Designing a minibinder against thioredoxin-dependent peroxiredoxin

The most distinctive residue at this site on thioredoxin-dependent peroxiredoxin was a tyrosine in a loop between two strands, where two helices of a 75-residue minibinder met its ring. All the structures and outcomes here were computed from models of the binding interface, and none was measured.

Target sequence: MATDSNVPEVGKRAPAFTLPAYPEGKIRLSQYKGEKNVLLYFYPKDNTPGCTTESCDFRDRVTTFKKNDTVILGISPDSVASHEKFATKFDLPFILLSDEDHAIAEKYGVWVEKSMYGKKYMGIQRATFLIGKDGKIAASWPKVKVNGHAEEVAQALKDLD

Starting binder: QDLDGPSGEERRSARRILDVVERAVAEGRDITEALREGLTDRDVYTDAMDIVRNPTAYAIIMAAVAAERARRARQ

Co-folded model of the target and the binder:
């Protein structure tokens, strides 16, 4: 499996999806075209320290995203039921998408082969994509380190105009 | 023989994680607590917790721990 080869390029259309969502229903990416920027962040698993920190950091900056017409969509292979528990526990005020078969992670090039001690396994690469109102990738962070990330994204959003 | 192997940074982080987990097993300590205490770099700690919460990755690290314990016993 290729690591970065499927990661969407800045300036290209964001790969489409329709996924089950917390708090309810399904979210189609194209519903935001012409209306909102989309911050789409991929994380490996609800209720892990990194995913919790990252999600809370975005939560704490939600006013900045709202002021810039930007919706936040978190996405992981967890079920909607898991997302409900996670969002309730940490008071997350945004949508969490359920990609249980990792098909959308694959389309974004973030379902990757990792290697450790000579053995291979598959996992989610933490990544963030800022998608403009035109439906195109405006900025991307294909390999996220959680510390400082949400502030970096918030700043990039302010710089978009 | 892999298409993409881990970087030098990834190998060093994996070794640090392995060392903490192996020591925790040897001492009968809770692995989650040991990782929190032994990995002060937040990014390394985040990676460690992502690994132990991935069942396949967890199995790999525990096999590596078993191998390390066997190697130490032969010294």
């Amino acid at each position: 499996m290729a690591t970065d080869s499927n990661v969407p390029e800045v300036g290209k259309r964001a790969p489409a999806f329709t996924l089950p969502a917390y708090p309810e229903g399904k979210i189609r990416l194209s519903q935001y075209k012409g209306e909102k920027n989309v911050l789409l962040y991929f994380y490996p698993k609800d209720n892990t320290p990194g995913c919790t920190t990252e999600s809370c950091d975005f939560r704490d900056r939600v006013t900045t995203f709202k002021k810039n017409d930007t919706v936040i969509l978190g996405i992981s292979p967890d079920s909607v039921a898991s997302h409900e528990k996670f969002a309730t526990k940490f008071d997350l005020p945004f949508i969490l998408l359920s990609d249980e078969d990792h098909a959308i992670a694959e389309k974004y090039g973030v379902w990757v082969e990792k290697s450790m001690y000579g053995k291979k396994y598959m996992g989610i690469q933490r990544a963030t994509f800022l998608i403009g109102k035109d439906g195109k990738i405006a900025a991307s962070w294909p390999k996220v380190k959680v510390n400082g990330h949400a502030e970096e994204v918030a700043q990039a959003l302010k710089d978009l105009d | 023989q892999d298409l993409d192997g881990p970087s030098g940074e990834e190998r060093r982080s994996a070794r640090r994680i392995l060392d903490v987990v192996e020591r925790a097993v040897a001492e009968g300590r809770d692995i989650t607590e040991a990782l929190r205490e032994g990995l002060t770099d937040r990014d390394v700690y985040t990676d460690a917790m992502d690994i132990v919460r991935n069942p396949t990755a967890y199995a790999i690290i525990m096999a590596a721990v078993a191998a390390e314990r066997a190697r130490r016993a032969r010294q």

In the starting model, that tyrosine, target Tyr117, lay against the binder's Ala14 and Leu18 in helix 1 and Ile61 and Ala64 in helix 4. Helix 4 also covered target Met116, Lys119 and Tyr121, while helix 3 ran past target Thr48, Pro49 and Gly50 and formed a salt bridge with target Arg126. Each round mutated the current lead, initially this design, and was judged against it.

Round 1, Asp43Glu + Ile60Met, was predicted to be damaging. Binder Asp43 in helix 3 had rested against target Lys145, and Ile60 in helix 4 against target Met116, Lys119 and Tyr121. Both replacements were longer and more flexible, but the variant could not be placed reliably, and neither mutation could be singled out.

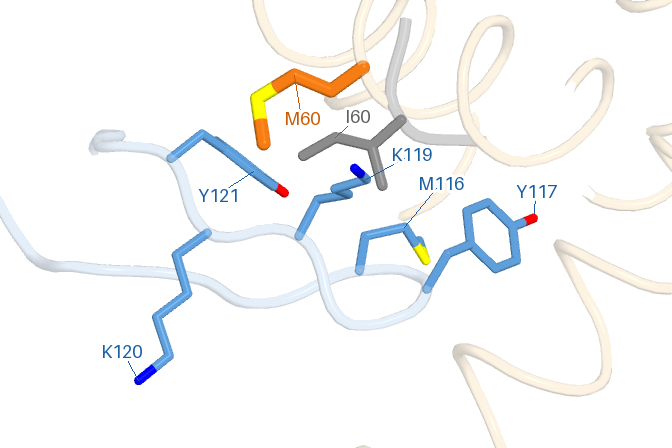
Ile60Met near target Met116, Lys119 and Tyr121, with the old side chain gray, the new one orange and target residues blue. The close-ups each come from a single predicted structure, whose polar contacts are dashed; the text follows the consensus of the predictions, so the two can differ.

Round 2 tried Asp4Ser, and predicted binding was weaker. This binder loop residue had made no consistent contact with the target, and the variant's placement was uncertain, so the contacts did not explain the loss.

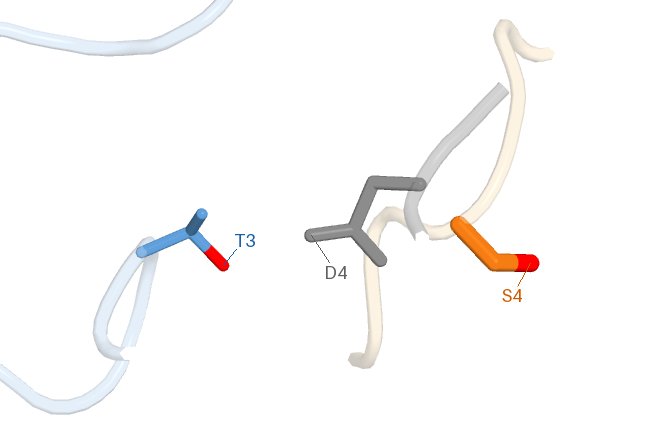
Asp4Ser, shown with target Thr3.

In round 3, Arg15Val weakened predicted binding. The arginine in helix 1 had only grazed target Tyr117. Valine is a poorer helix former and may have unsettled that helix, though there was no trustworthy model of the complex to check.

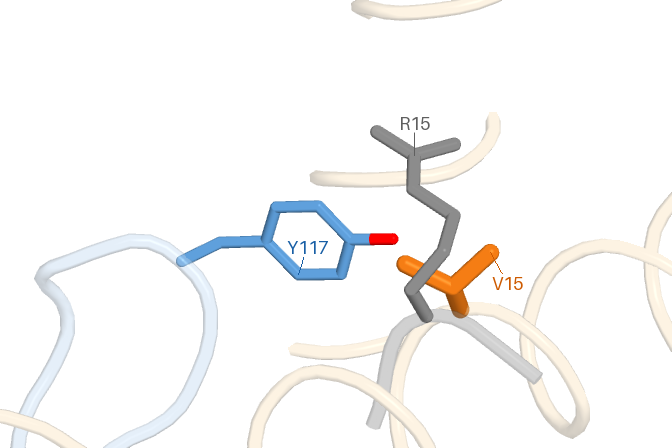
Arg15Val beside target Tyr117.

Round 4 brought Asp50Tyr + Ile61Met, which was predicted to be damaging. Binder Asp50 in helix 3 had supplied the salt bridge to target Arg126, and binder Ile61 had touched target Tyr117. A neutral tyrosine cannot replace that charge pairing, a plausible cost, but the mutations came together and gave no dependable binding geometry.

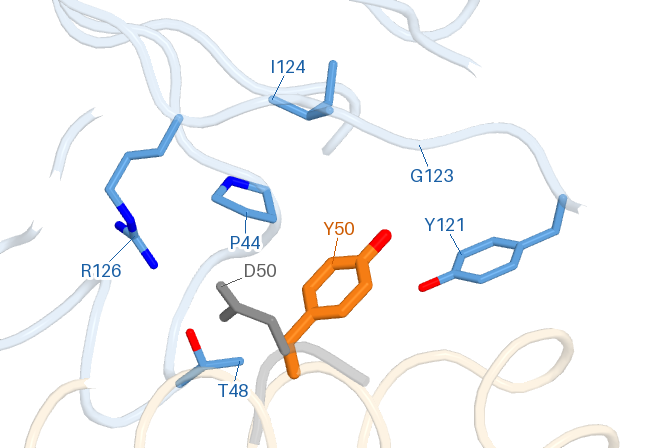
Asp50Tyr among target Pro44, Thr48, Tyr121 and Arg126.

With Asp2Asn + Asn54Pro in round 5, predicted binding was weaker. Binder Asp2 had no regular partner, whereas Asn54, in the loop before helix 4, had leaned on target Tyr121 and hydrogen-bonded to the backbone of target Met122. Proline lacks the side-chain amide and restricts the loop, which may be why no convincing complex emerged.

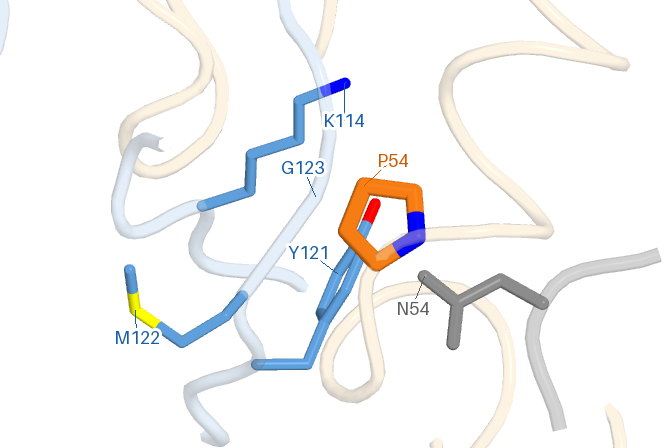
Asn54Pro laid onto the earlier design's pose, near target Tyr121, Met122 and Gly123.

Round 6 tested Asn54Lys alone, and it too was predicted to be damaging. The variant's position on the target was again unclear. Like proline, lysine could not reproduce the short amide that had reached target Met122, suggesting that asparagine fitted this loop better than either.

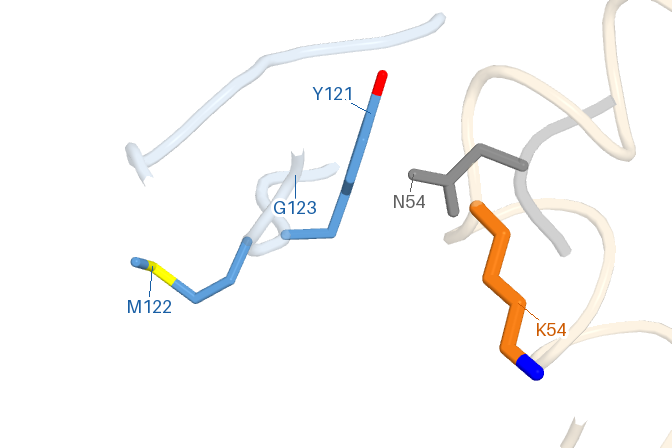
Asn54Lys beside target Tyr121, Met122 and Gly123.

In round 7, Ile61Leu made predicted binding much stronger and gave a new current lead. Both side chains lay against target Tyr117. Leucine branches farther from the backbone and favors helices, so it may have seated helix 4 more comfortably against the ring. The contacts alone did not explain the gain, since binder Asn54 and Thr56 came away from target Tyr121 and the bond to target Met122 disappeared.

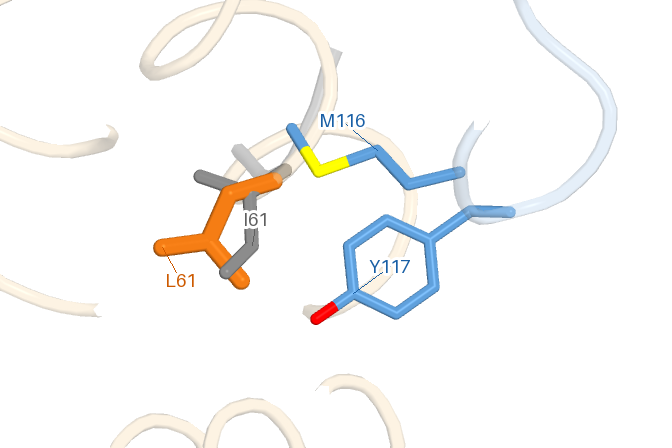
Ile61Leu next to target Met116 and Tyr117.

Round 8, Pro6Glu, was predicted to be tolerated, with no real change, and was not kept. The loop proline had brushed target Ser115, while the glutamate found no lasting partner. A salt bridge from binder Glu10 to target Lys143 was lost at no apparent cost.

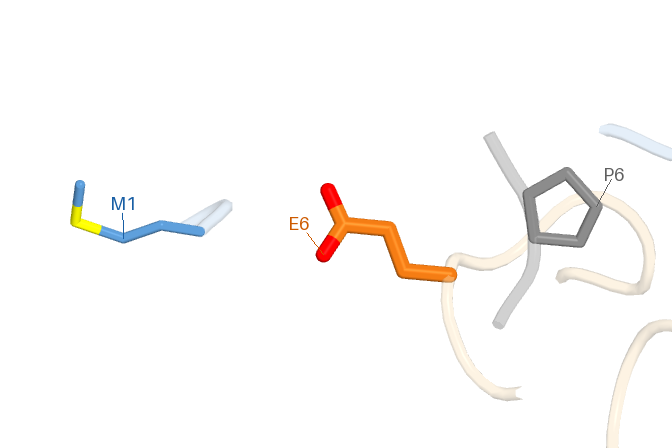
Pro6Glu with target Met1, the old binder laid onto the new pose.

Arg42His + Arg53Asp, in round 9, left predicted binding much weaker. In helix 3, His42 kept the hydrogen bond to target Asn147 but lost the salt bridge to target Asp57. Binder Arg53 had touched target Lys45, Asn47 and Thr48; the aspartate instead bonded to target Thr48, Arg126 and the backbone of Gly50 and Cys51. Those extra bonds may not have repaid the cost of burying a charge close to the binder's own Asp50.

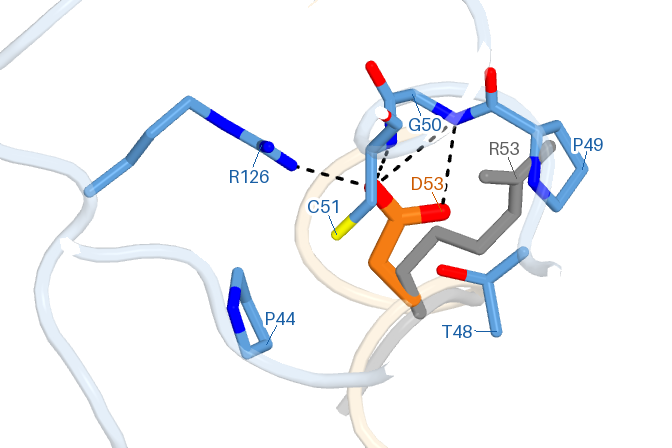
Arg53Asp among target Thr48, Gly50, Cys51 and Arg126, the old binder laid onto the new pose.

Round 10 combined Ala57Pro + Ile60Leu and was predicted to be severely damaging. Binder Pro57 reached target Met116 as well as Tyr121, while Leu60 lost the isoleucine's contact with target Tyr117. The binder shifted, and its Tyr45 left target Pro49. Extra bulk at position 57 or proline's rigid backbone could have displaced helix 4, though the leucine may have contributed.

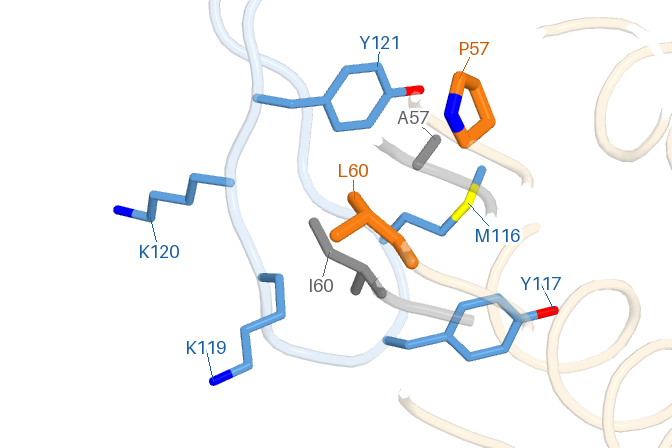
Ala57Pro + Ile60Leu facing target Met116, Tyr117, Lys119 and Tyr121.

In round 11, Arg42Pro left predicted binding about the same, and the current lead stayed. Proline gave up the arginine's links to target Asp57 and Asn147. These therefore looked dispensable, pointing to Arg53Asp as the likelier problem in round 9.

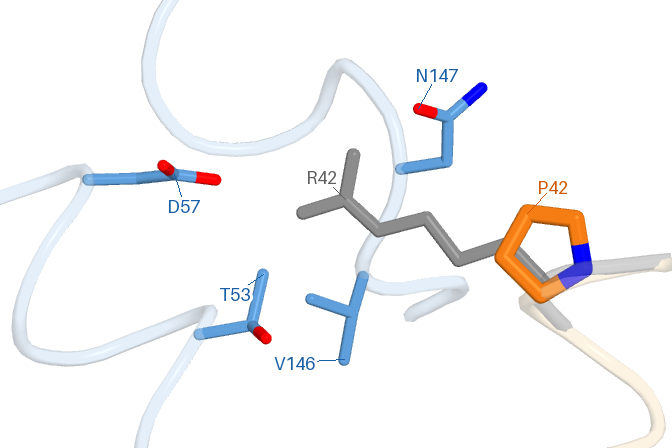
Arg42Pro near target Asp57 and Asn147.

Round 12, Pro6Glu + Ala14His, was predicted to be advantageous, and both mutations entered the current lead. His14 kept the alanine's backbone hydrogen bond and packing with target Tyr117 and extended to target Met116. Binder Glu6 now met target Ser115, and binder Asp4 gained backbone hydrogen bonds to target Ser115 and Lys120. Because Pro6Glu alone had changed little, the histidine's larger surface probably mattered most, perhaps with help from the loop.

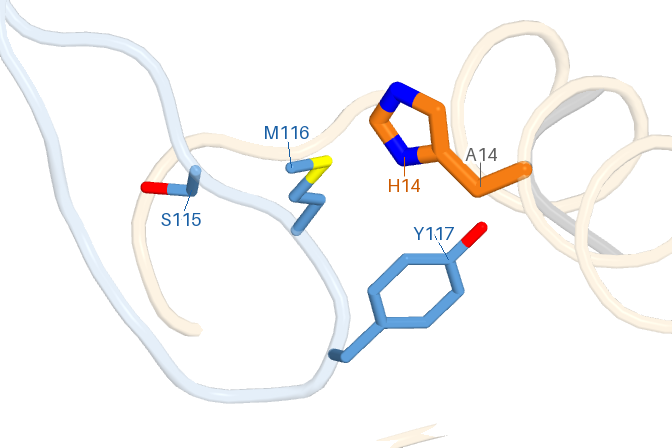
Ala14His alongside target Ser115, Met116 and Tyr117.

Tyr45Leu + Ala57Leu followed in round 13, with much weaker predicted binding. Binder Tyr45 in helix 3 had lain on target Pro49, an often favorable pairing of rings that leucine did not maintain. Binder Leu57 added target Met116, but the binder moved and its Thr46 left target Gly50. Either the missing ring or crowding at position 57 could have been responsible.

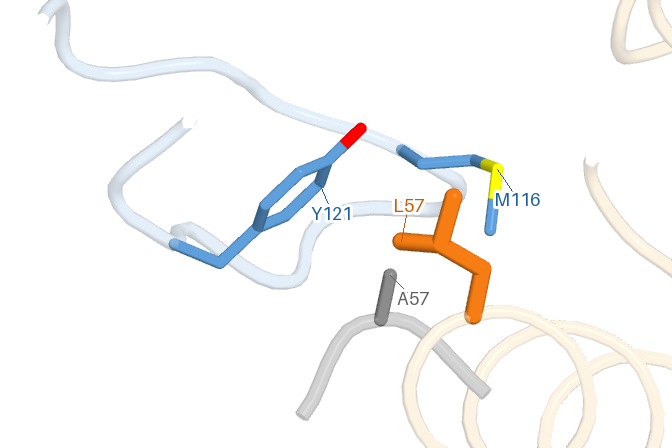
Ala57Leu beside target Met116 and Tyr121.

In round 14, Arg53Phe + Thr56Gly strengthened predicted binding, and the pair was carried forward. Binder Arg53 had held its positive charge close to target Lys45. Phenylalanine still packed against target Lys45 and Thr48 without that repulsion, although the bond to the backbone of target Asn47 went. In helix 4, Gly56 kept little of the threonine's contact with target Tyr121, and elsewhere binder Glu9 gained a salt bridge to target Lys145. Charge relief was a reasonable explanation, but neither mutation was tested alone.

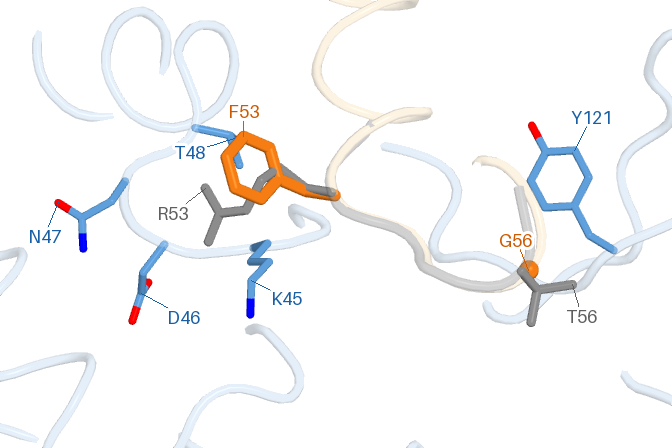
Arg53Phe + Thr56Gly with target Lys45, Asn47, Thr48 and Tyr121.

Round 15, His14Ser + Asp43His, was predicted to be damaging. Binder Ser14 held on to target Tyr117 but no longer reached Met116, while binder His43 still touched target Lys145. The loss fitted a benefit from histidine's size at position 14, although removing a negative charge beside the lysine could also have hurt.

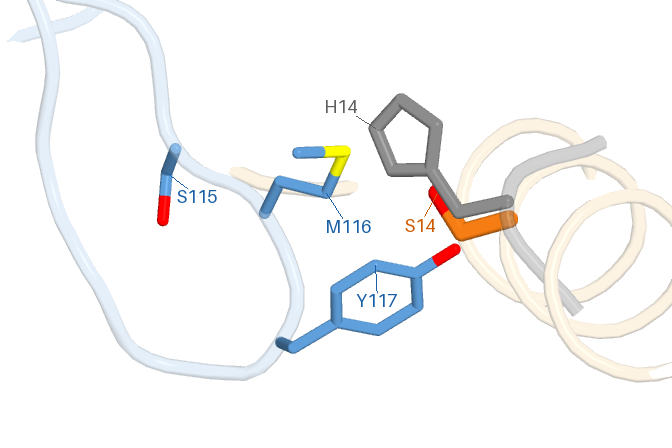
His14Ser near target Ser115, Met116 and Tyr117.

For Ile60Val + Ala64Leu in round 16, predicted binding was essentially unchanged, and the pair was not adopted. The smaller Val60 lost target Tyr117, while the larger Leu64 spread from that ring to target Met116 and Lys119. Nearby, binder Leu61 traded target Tyr117 for Met116, and binder His14 lost its backbone bond to the tyrosine as binder Glu6 and Arg11 gained contact with it. Gains and losses apparently balanced.

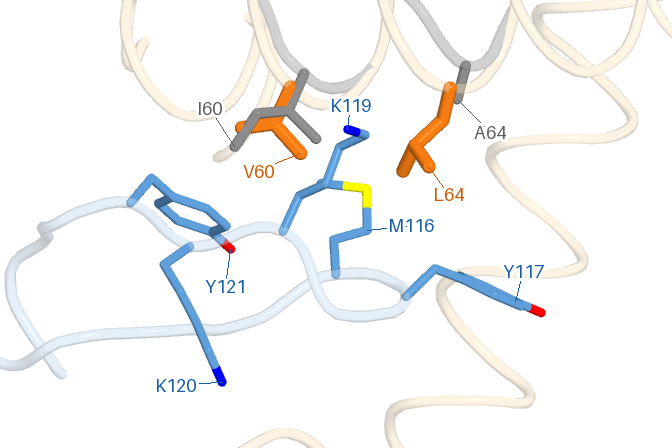
Ile60Val + Ala64Leu against target Met116, Tyr117, Lys119 and Tyr121.

Round 17 made the single mutation Asp50His, and predicted binding was far weaker. Histidine touched target Pro44 and hydrogen-bonded to target Thr48, but the salt bridge to target Arg126 was gone. Binder Asp43, Met49 and Phe53 also lost packing along helix 3. Together with round 4, this suggested that the position needed a small, negatively charged side chain.

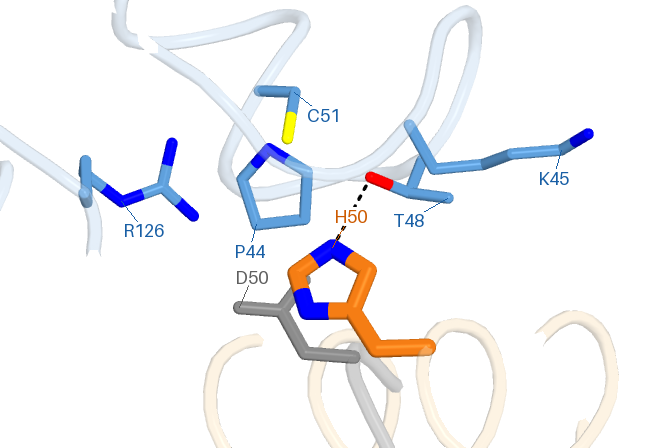
Asp50His among target Pro44, Thr48 and Arg126.

In round 18, Ile51Phe + Ala57Val was predicted to be highly damaging. Binder Phe51 in helix 3 kept the contact with target Met116, and Val57 now touched that methionine as well as target Tyr121. Binder Tyr45 lost target Pro49, and binder Phe53 slid from target Lys45 to Pro49. Enlarging both residues against one methionine may have overfilled the space.

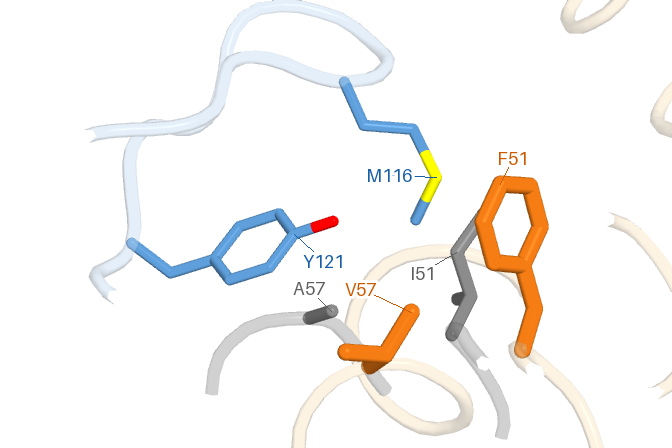
Ile51Phe + Ala57Val around target Met116 and Tyr121.

Round 19 tried Asp43Val + Ile60Asn, and predicted binding was much weaker. Binder Val43 lost touch with target Lys145, as did the salt bridge from binder Glu9. Asn60 hydrogen-bonded to the backbone of target Lys119 and Lys120 but abandoned target Met116, Tyr117 and Tyr121. Polar bonds were probably a poor exchange for that hydrophobic cover, though the lost acid may have shared the blame.

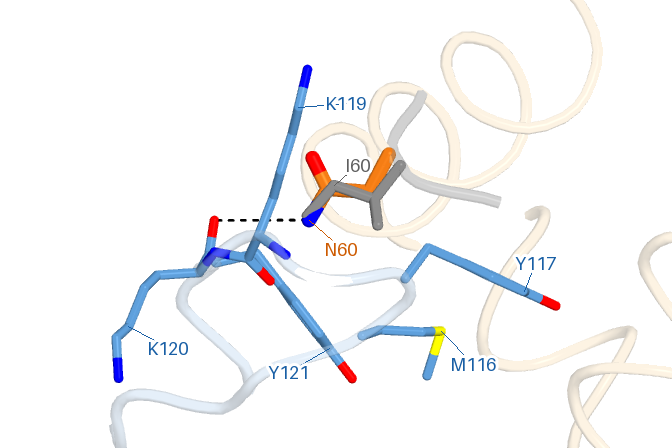
Ile60Asn with target Met116, Tyr117, Lys119, Lys120 and Tyr121.

The best design overall came from round 14 and carried Pro6Glu + Ala14His + Arg53Phe + Thr56Gly + Ile61Leu. Its predicted binding was much stronger than that of the start, and its interface was modelled with confidence, with binder Asn54 again engaging target Tyr121 and Met122.

Final binder: QDLDGESGEERRSHRRILDVVERAVAEGRDITEALREGLTDRDVYTDAMDIVFNPGAYAILMAAVAAERARRARQ

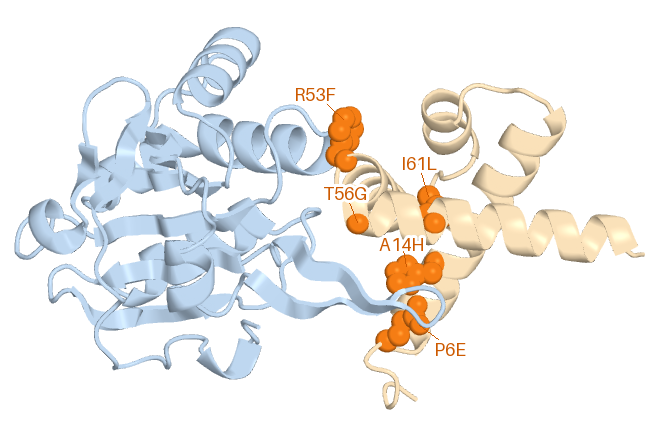
The whole final complex, with the target pale blue, the binder pale orange and side chains that differ from the start as orange spheres.

Taken together, the predictions favored close, largely hydrophobic packing around target Met116, Tyr117 and Tyr121. On the binder, that meant leucine at 61, the clearest single gain, histidine at 14 and a branched nonpolar residue at 60, supported by Leu18, Ile51 and Ala64. They also favored alanine at 57: every variant with a larger residue there fared much worse, although each carried a second mutation. Asparagine at 54 suited the exposed backbone of target Met122.

Along helix 3, the predictions favored aspartate at 50 facing target Arg126, tyrosine at 45 over target Pro49, and an uncharged phenylalanine at 53 beside target Lys45, the last tested only with glycine at 56. Binder acids lay near target Lys143 and Lys145, while the contacts of binder Arg42 were expendable. The changes to avoid were those that removed the charge at 50, pushed another acid in at 53, crowded target Met116 from positions 51 and 57, or made position 60 polar, even when the model showed new hydrogen bonds in return.